# Designing a minibinder for a bacterial ACT domain-containing protein

Target, a bacterial ACT domain-containing protein: MSVPEICVQIKNVPGQLVRVTTVLADSGLSILGMTALATGKVGWVRVIVDNSKFALEALDDYGFTVELGEAVAVQLGDEAGSIDRALRILSDEKINVDYIYNIWERDAPEAVTVLGVQSPSKVEKLLKAEGFEVVDIKA

Starting binder: DKEALEKAFKIIEENAKDIQSAVYEALKKQYAYALEEGDYGFYAEAFRIFLSLFLEFKKRKNQ

All structures and binding effects here are computed predictions, not measurements.

## The binder's second and third helices

Problem 1. The binder takes Ala22Val and Ala26Gly in helix 2 and Phe42Leu in helix 3. Ala22 rests on target Ile83, Ala26 grazes target Ile100, and Phe42 nestles among target Ile10, Asn12, Leu17 and Ala36 through Ala38. Is this a poorer predicted binder than the start?

Solution. Yes, a poorer one in the prediction, with no reliable placement on the target. Leucine may underfill the ring's site, or glycine may loosen the helix. Swaps carry forward only from improved designs, so these are dropped.

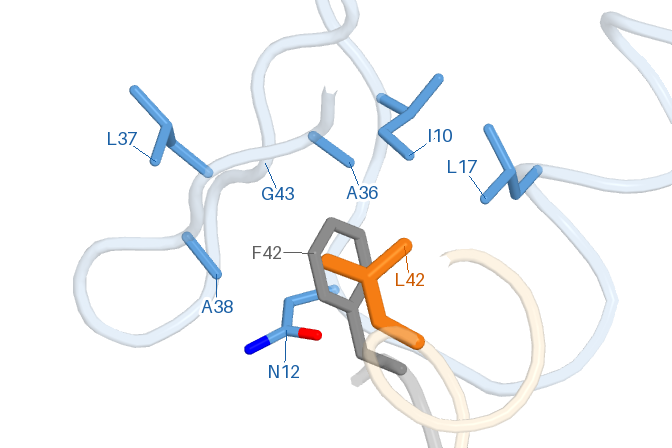
Phe42Leu, with the old side chain gray, the new one orange, and target residues including Ile10, Leu17 and Leu37 blue. Throughout, dashed lines are the polar contacts of just the one model drawn; the text counts only contacts that most of the models share.

Problem 2. Helix 3 takes Tyr43Gln, Glu45Leu and Arg60Val. Tyr43 lies against target Leu37 and hydrogen-bonds to the Ala38 backbone, Glu45 bonds to target Gly15's backbone, and Arg60 brushes target Trp104 and Arg106. Keep, cut, or indifferent?

Solution. Cut; predicted binding worsens sharply. The binder's position becomes uncertain, possibly because the backbone hydrogen bonds helped locate it.

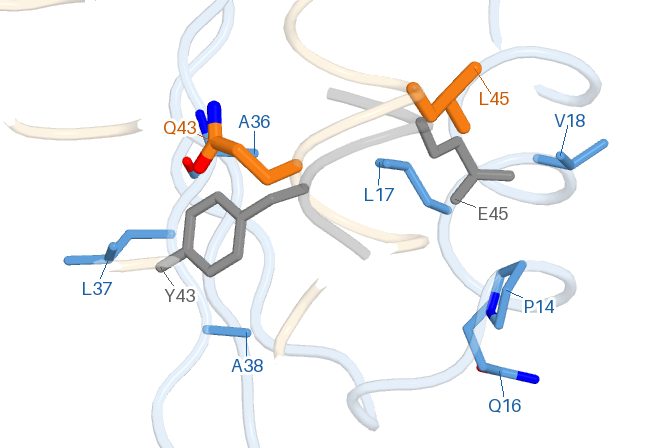
Glu45Leu and Tyr43Gln beside target Leu17, Val18, Leu37 and Ala38.

Problem 3. Tyr43Trp and Glu45Tyr alter those same backbone-bonding residues, while Phe54Trp enlarges a helix 3 ring lying on target Trp104. Claim: predicted binding stays about equal. True or false?

Solution. False; modelled binding is far worse, and no dependable complex emerges. The larger rings may crowd the interface, though no single swap can be blamed.

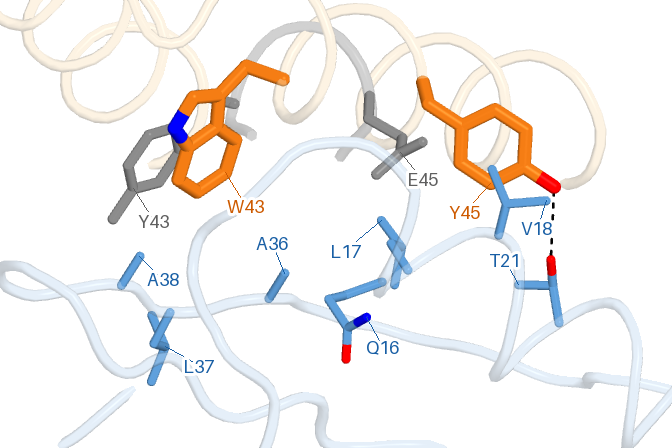
Glu45Tyr and Tyr43Trp near target Leu17, Val18, Leu37 and Ala38.

Problem 4. Arg60Glu reverses a charge late in helix 3, where arginine skims target Trp104 and Arg106. Does it enhance predicted binding?

Solution. No, predicted binding is essentially unaltered. Glu60 only grazes target Arg106, probably too loosely for the opposite charges to matter, and binder Gln20 gains a bond to target Gly77's backbone. The start remains the best design so far.

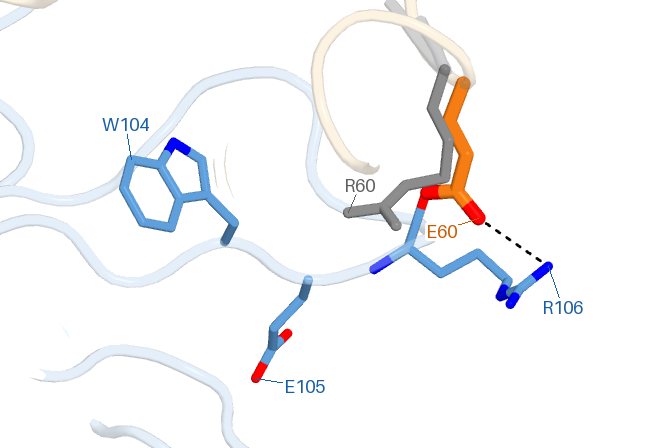
Arg60Glu beside target Trp104, Glu105 and Arg106.

Problem 5. Helix 2 takes Ala22Ile and Val23Gln, and the following loop takes Asp39Phe. Ala22 contacts target Ile83, Val23 leans on target Tyr101, and Asp39 hydrogen-bonds to target Asn12. Is this a poorer predicted binder than the best design so far?

Solution. No, it is predicted to bind better, and all three swaps carry forward. Ile22 reaches target Ile83, Leu87 and Ile100, Gln23 makes only glancing contact, and Phe39 covers target Asn12, Ala38 and Gly40. Elsewhere, binder Gln20, Ser21 and Tyr33 gain hydrogen bonds. Burying more nonpolar surface may explain the gain, but each swap's share is unknown.

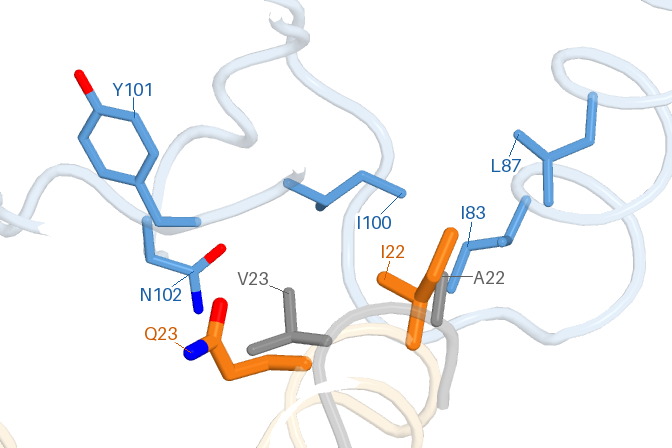
Ala22Ile and Val23Gln with target Ile83, Leu87, Ile100, Tyr101 and Asn102.

## The target strand around Ala36 and its surroundings

Problem 6. Ala46Phe enlarges a helix 3 residue that scarcely reaches target Leu17 and Ala36. Keep, cut, or indifferent?

Solution. Keep; predicted binding improves, making this the best design so far. Phe46 lies along target Met34, Thr35 and Ala36. Binder Gln30 also gains hydrogen bonds to that strand, and Gln23 settles against target Tyr101. This lone swap earns the credit, probably by filling space that alanine leaves empty.

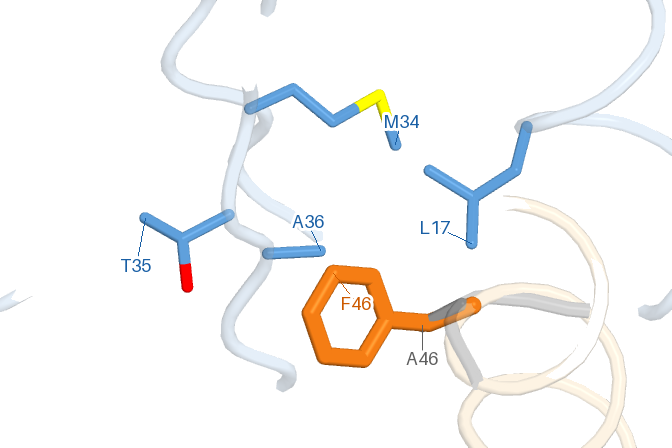
Ala46Phe with target Leu17, Met34, Thr35 and Ala36.

Problem 7. The swaps are Gln20Glu, Glu45Ile and Leu53Gln. Loop residue Gln20 hydrogen-bonds to target Gly77, Asn102 and Thr113. In helix 3, Glu45 now bonds to the backbone of target Gly15, Leu17 and Val18, and Leu53 touches target Ile31 and Trp104. Claim: predicted binding hardly changes. True or false?

Solution. False; computed binding is much weaker, without a trustworthy placement. Glu45 appears to cap the start of a target helix, where exposed backbone NH groups welcome a carboxylate. Isoleucine cannot do that, and the other swaps may add to the cost.

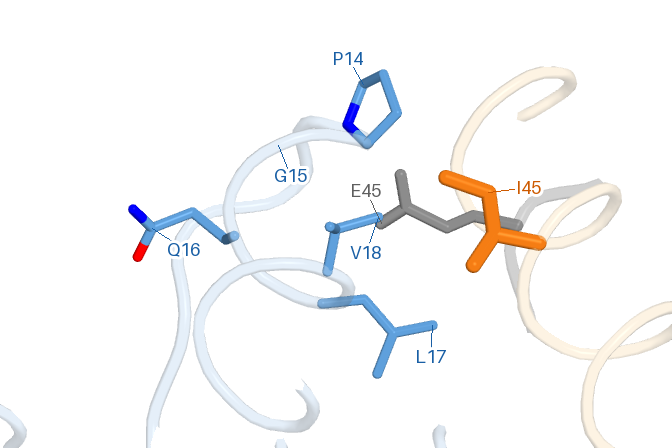
Glu45Ile beside target Pro14 through Val18.

Problem 8. Gln23Met and Tyr33Phe in helix 2 accompany Leu53Ala. Gln23 and Tyr33 bond to the target backbone at Asn102 and Ala38 respectively, while Leu53 meets target Ile31 and Trp104. Does this enhance predicted binding?

Solution. No, it greatly reduces predicted binding and leaves the complex uncertain. Removing an amide, a hydroxyl and nonpolar bulk plausibly weakens several attachments at once.

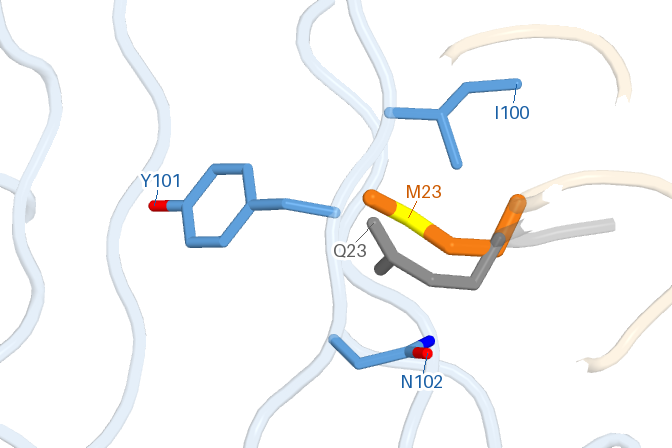
Gln23Met near target Ile100, Tyr101 and Asn102.

Problem 9. Consider Tyr33His, Phe39Ala and Phe46Ala. Tyr33 bonds to target Ala38, Phe39 rests on that same residue, and Phe46 covers target Met34 through Ala36. Is this a poorer predicted binder?

Solution. Yes, far poorer in the prediction. His33 preserves the backbone bond, but both alanines hardly reach the target, and binder Phe42 loses touch with target Asn12. Lost ring packing is the likely cause, consistent with design 6.

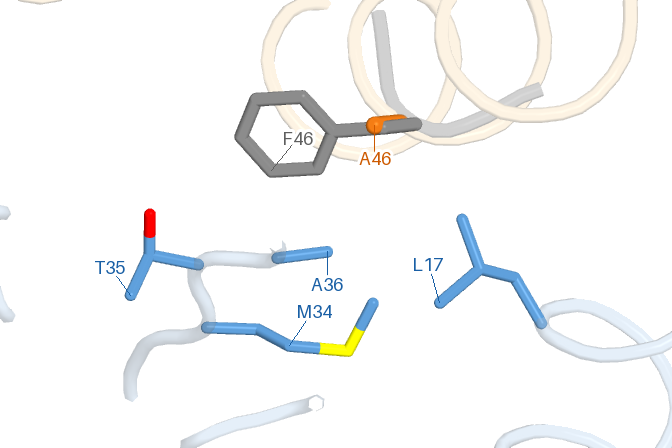
Phe46Ala with target Leu17 and Met34 through Ala36.

## The binder's loops and nearby helices

Problem 10. The swaps are Gln20Arg, Phe42His and Arg60Met. Gln20 bonds to target Gly77, Asn102 and Thr113, Phe42 sits among target Ile10, Leu17 and Leu37, and Arg60 lies near the similarly charged target Arg106. Keep, cut, or indifferent?

Solution. Cut; expected binding falls steeply, and no convincing arrangement appears. Polar histidine in a largely nonpolar site, or bulky arginine in the loop, may outweigh any relief of charge repulsion.

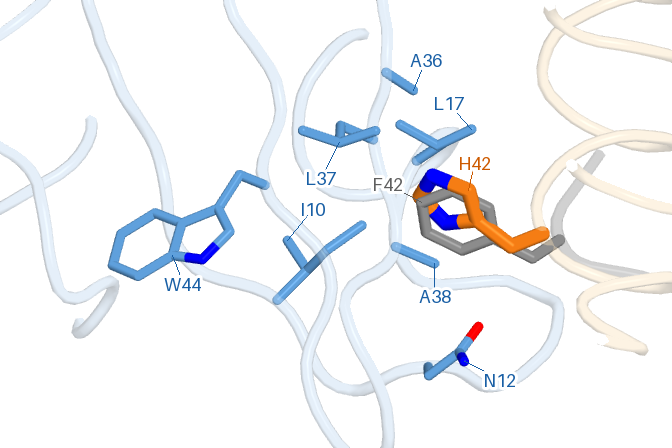
Phe42His among target Ile10, Asn12, Leu17, Leu37 and Trp44.

Problem 11. Phe39His changes the loop ring resting on target Ala38. Claim: this design and the best design so far are predicted to bind about equally. True or false?

Solution. True, about equally in the prediction, so Phe39 stays. His39 still contacts target Ala38 and adds a hydrogen bond to target Asn12. Either ring seems adequate, and the new bond may merely replace one to water.

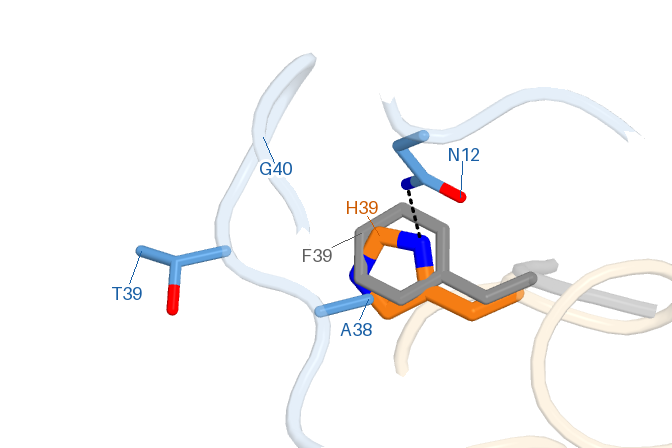
Phe39His beside target Asn12, Ala38, Thr39 and Gly40.

Problem 12. The binder takes Ile11Glu, Gln20Asp and Phe57Tyr. Ile11 in helix 1 has no lasting target contact, Gln20 bonds to target Gly77, Asn102 and Thr113, and Phe57 in helix 3 leans on target Trp104. Does this enhance predicted binding?

Solution. Yes, it enhances predicted binding, and all three swaps join the best design so far. Glu11 still lacks a steady partner, Asp20 retains only the bond to target Asn102, and Tyr57 stays on target Trp104. Packing shifts elsewhere, with binder Ile49 reaching target Val18 and binder Leu53 reaching target Met34 while other contacts disappear. These contacts do not clearly explain the gain.

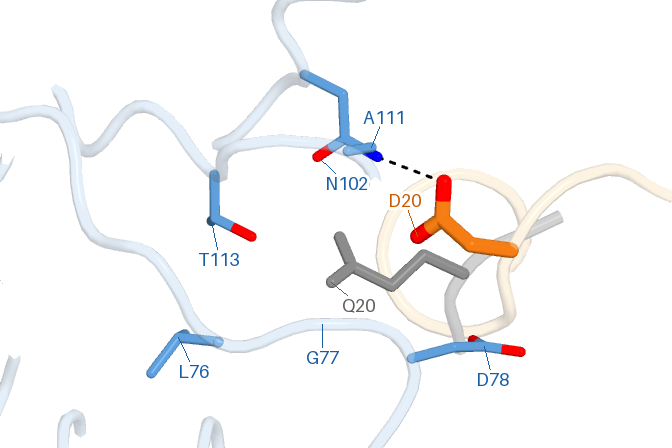
Gln20Asp near target Gly77, Asp78, Asn102 and Thr113.

## Packing along the target's strands

Problem 13. Consider Gln30Met, Phe46Leu and Phe54Tyr. Gln30 in helix 2 hydrogen-bonds to target Thr35 and Ala36, Phe46 covers that strand and target Leu17, and Phe54 touches target Trp104. Is this a poorer predicted binder?

Solution. Yes, predicted binding is much poorer. Met30 loses the hydrogen bonds, and Leu46 holds target Leu17 and Ala36 but gives up Met34 and Thr35. Tyr54 remains on target Trp104, so a looser grip on the strand seems the likeliest reason.

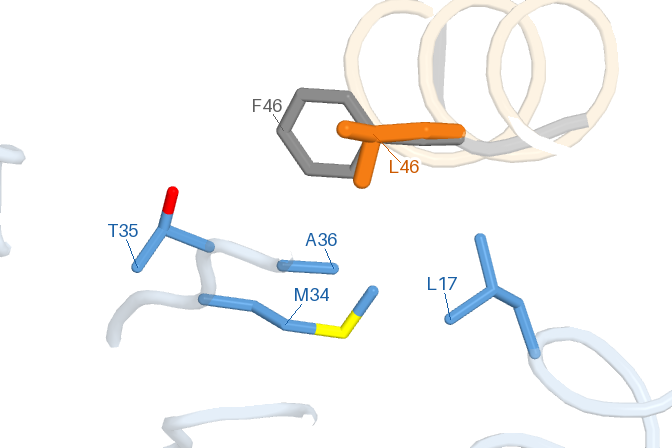
Phe46Leu with target Leu17, Met34, Thr35 and Ala36.

Problem 14. The swaps are Ile22Ser, Gln23Ile and Leu53Gln. Ile22 contacts target Leu76 and Ile83, Gln23 bonds to target Asn102's backbone, and Leu53 meets target Ile31 and Met34. Keep, cut, or indifferent?

Solution. Cut; modelled binding worsens greatly. Ser22 loses its nonpolar partners, Ile23 touches target Asn102 and Ala111 without hydrogen bonding, and Gln53 lies against target Ile31 and Trp104. Binder Asp20 also loses its bond. Each swap reverses a side chain's polarity, which probably mismatches these surfaces.

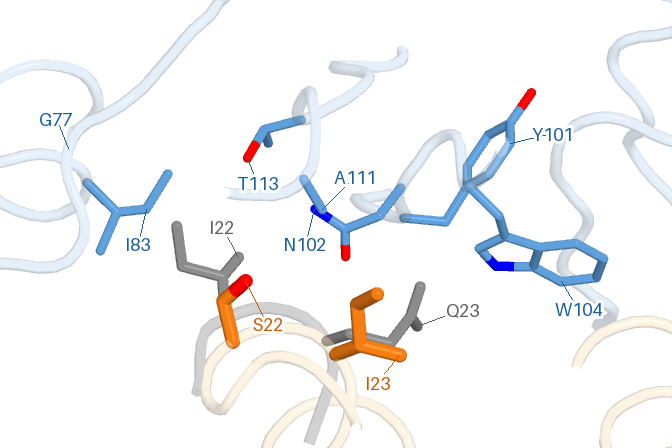
Gln23Ile and Ile22Ser near target Ile83, Tyr101, Asn102 and Ala111.

## The target helix after Gly15

Problem 15. Take Tyr33Trp, Tyr43Leu and Glu45Trp. Both tyrosines bond to the target backbone at Ala38, and Glu45 does so at Gly15, Leu17 and Val18. Claim: predicted binding stays about equal. True or false?

Solution. False; predicted binding is far worse, and the new contacts cannot be read reliably. Losing the hydroxyls and the carboxylate probably removes anchors that bulk cannot replace.

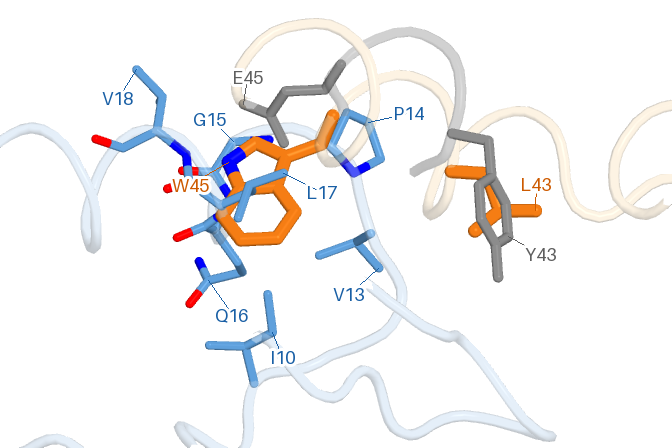
Glu45Trp and Tyr43Leu, overlaid on the earlier design's pose, with target Ile10 and Val13 through Val18.

Problem 16. Gln23Tyr, Glu45Phe and Phe54Ile come together. Gln23 bonds to target Asn102, Glu45 meets the start of the target helix, and Phe54 rests on target Trp104. Does this enhance predicted binding?

Solution. No, computed binding drops heavily, with no settled placement. Phenylalanine cannot reproduce glutamate's backbone bonds, a plausible cause, though the other swaps may contribute.

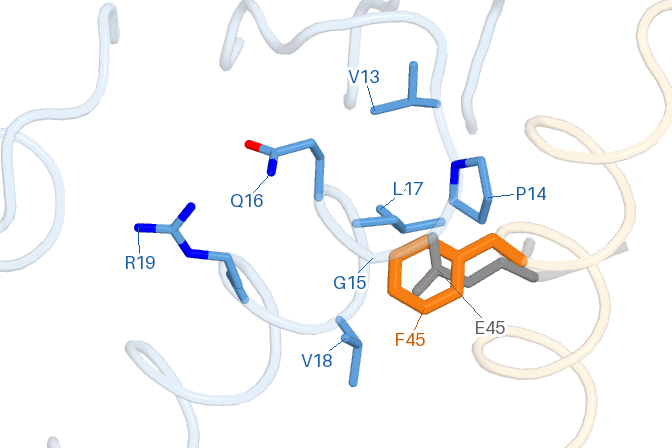
Glu45Phe, overlaid on the earlier design's pose, with target Val13 through Arg19.

Problem 17. The swaps are Phe39Ala, Glu45Asp and Ile49Arg. Phe39 touches target Ala38, Glu45 bonds to target Gly15, Leu17 and Val18, and Ile49 in helix 3 contacts target Leu17, Val18 and Met34. Is this a poorer predicted binder?

Solution. Yes, far poorer by prediction. Ala39 makes only faint contact, and Asp45 keeps just the bond to target Gly15, suggesting that reach matters as well as charge. Arg49 bonds to target Thr21 but brings a charge near nonpolar target Leu17 and Met34, which may also cost.

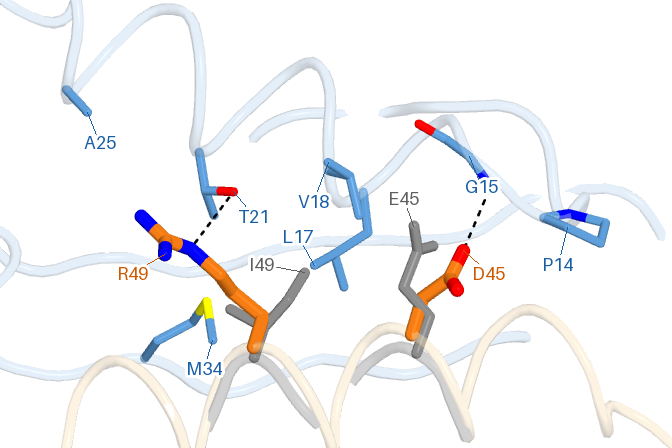
Glu45Asp and Ile49Arg with target Gly15, Leu17, Val18, Thr21 and Met34.

## The whole interface

Design 12 is the best overall and is predicted to bind far better than the start, with a confidently modelled interface. It carries Ile11Glu, Gln20Asp, Ala22Ile, Val23Gln, Asp39Phe, Ala46Phe and Phe57Tyr.

Final binder: DKEALEKAFKEIEENAKDIDSIQYEALKKQYAYALEEGFYGFYAEFFRIFLSLFLEYKKRKNQ

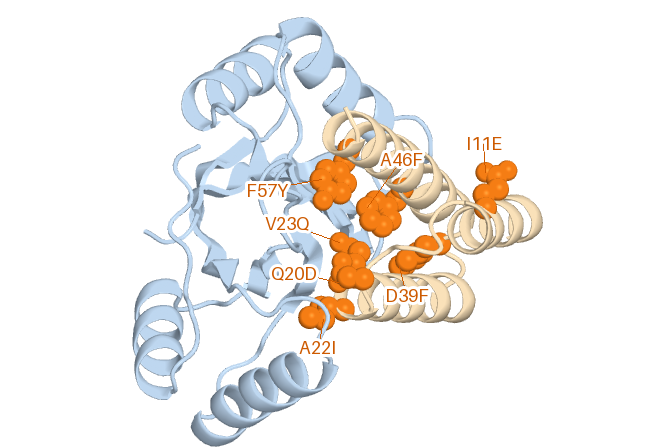
The final complex, with the target pale blue, the binder pale orange and side chains that differ from the start as orange spheres.

The predictions favor a binder whose helix 3 presents a broad nonpolar face. Phe42 and Phe46 cover the target strand from Met34 to Ala38, Ile49 and Leu53 gather around target Met34, and rings at 50, 54 and 57 meet target Trp104. Phe46 has the clearest support, since it helps on its own. On helix 2, the favored design puts a branched nonpolar residue at 22 against target Leu76 and Ile83.

They also favor polar groups that reach the target's backbone: binder Glu45 at the start of the target helix, Tyr33 and Tyr43 at target Ala38, Gln30 at target Ala36, and Gln23 at target Asn102. Binder position 39 accepts phenylalanine or histidine, and 60 tolerates a charge reversal in the starting design.

The predictions disfavor shrinking the central rings, making binder positions 22, 49 or 53 polar, and trading backbone hydrogen bonds for bulk. Every design that replaces Glu45 fares far worse, although, like the other warnings, this rests on swaps made in combination.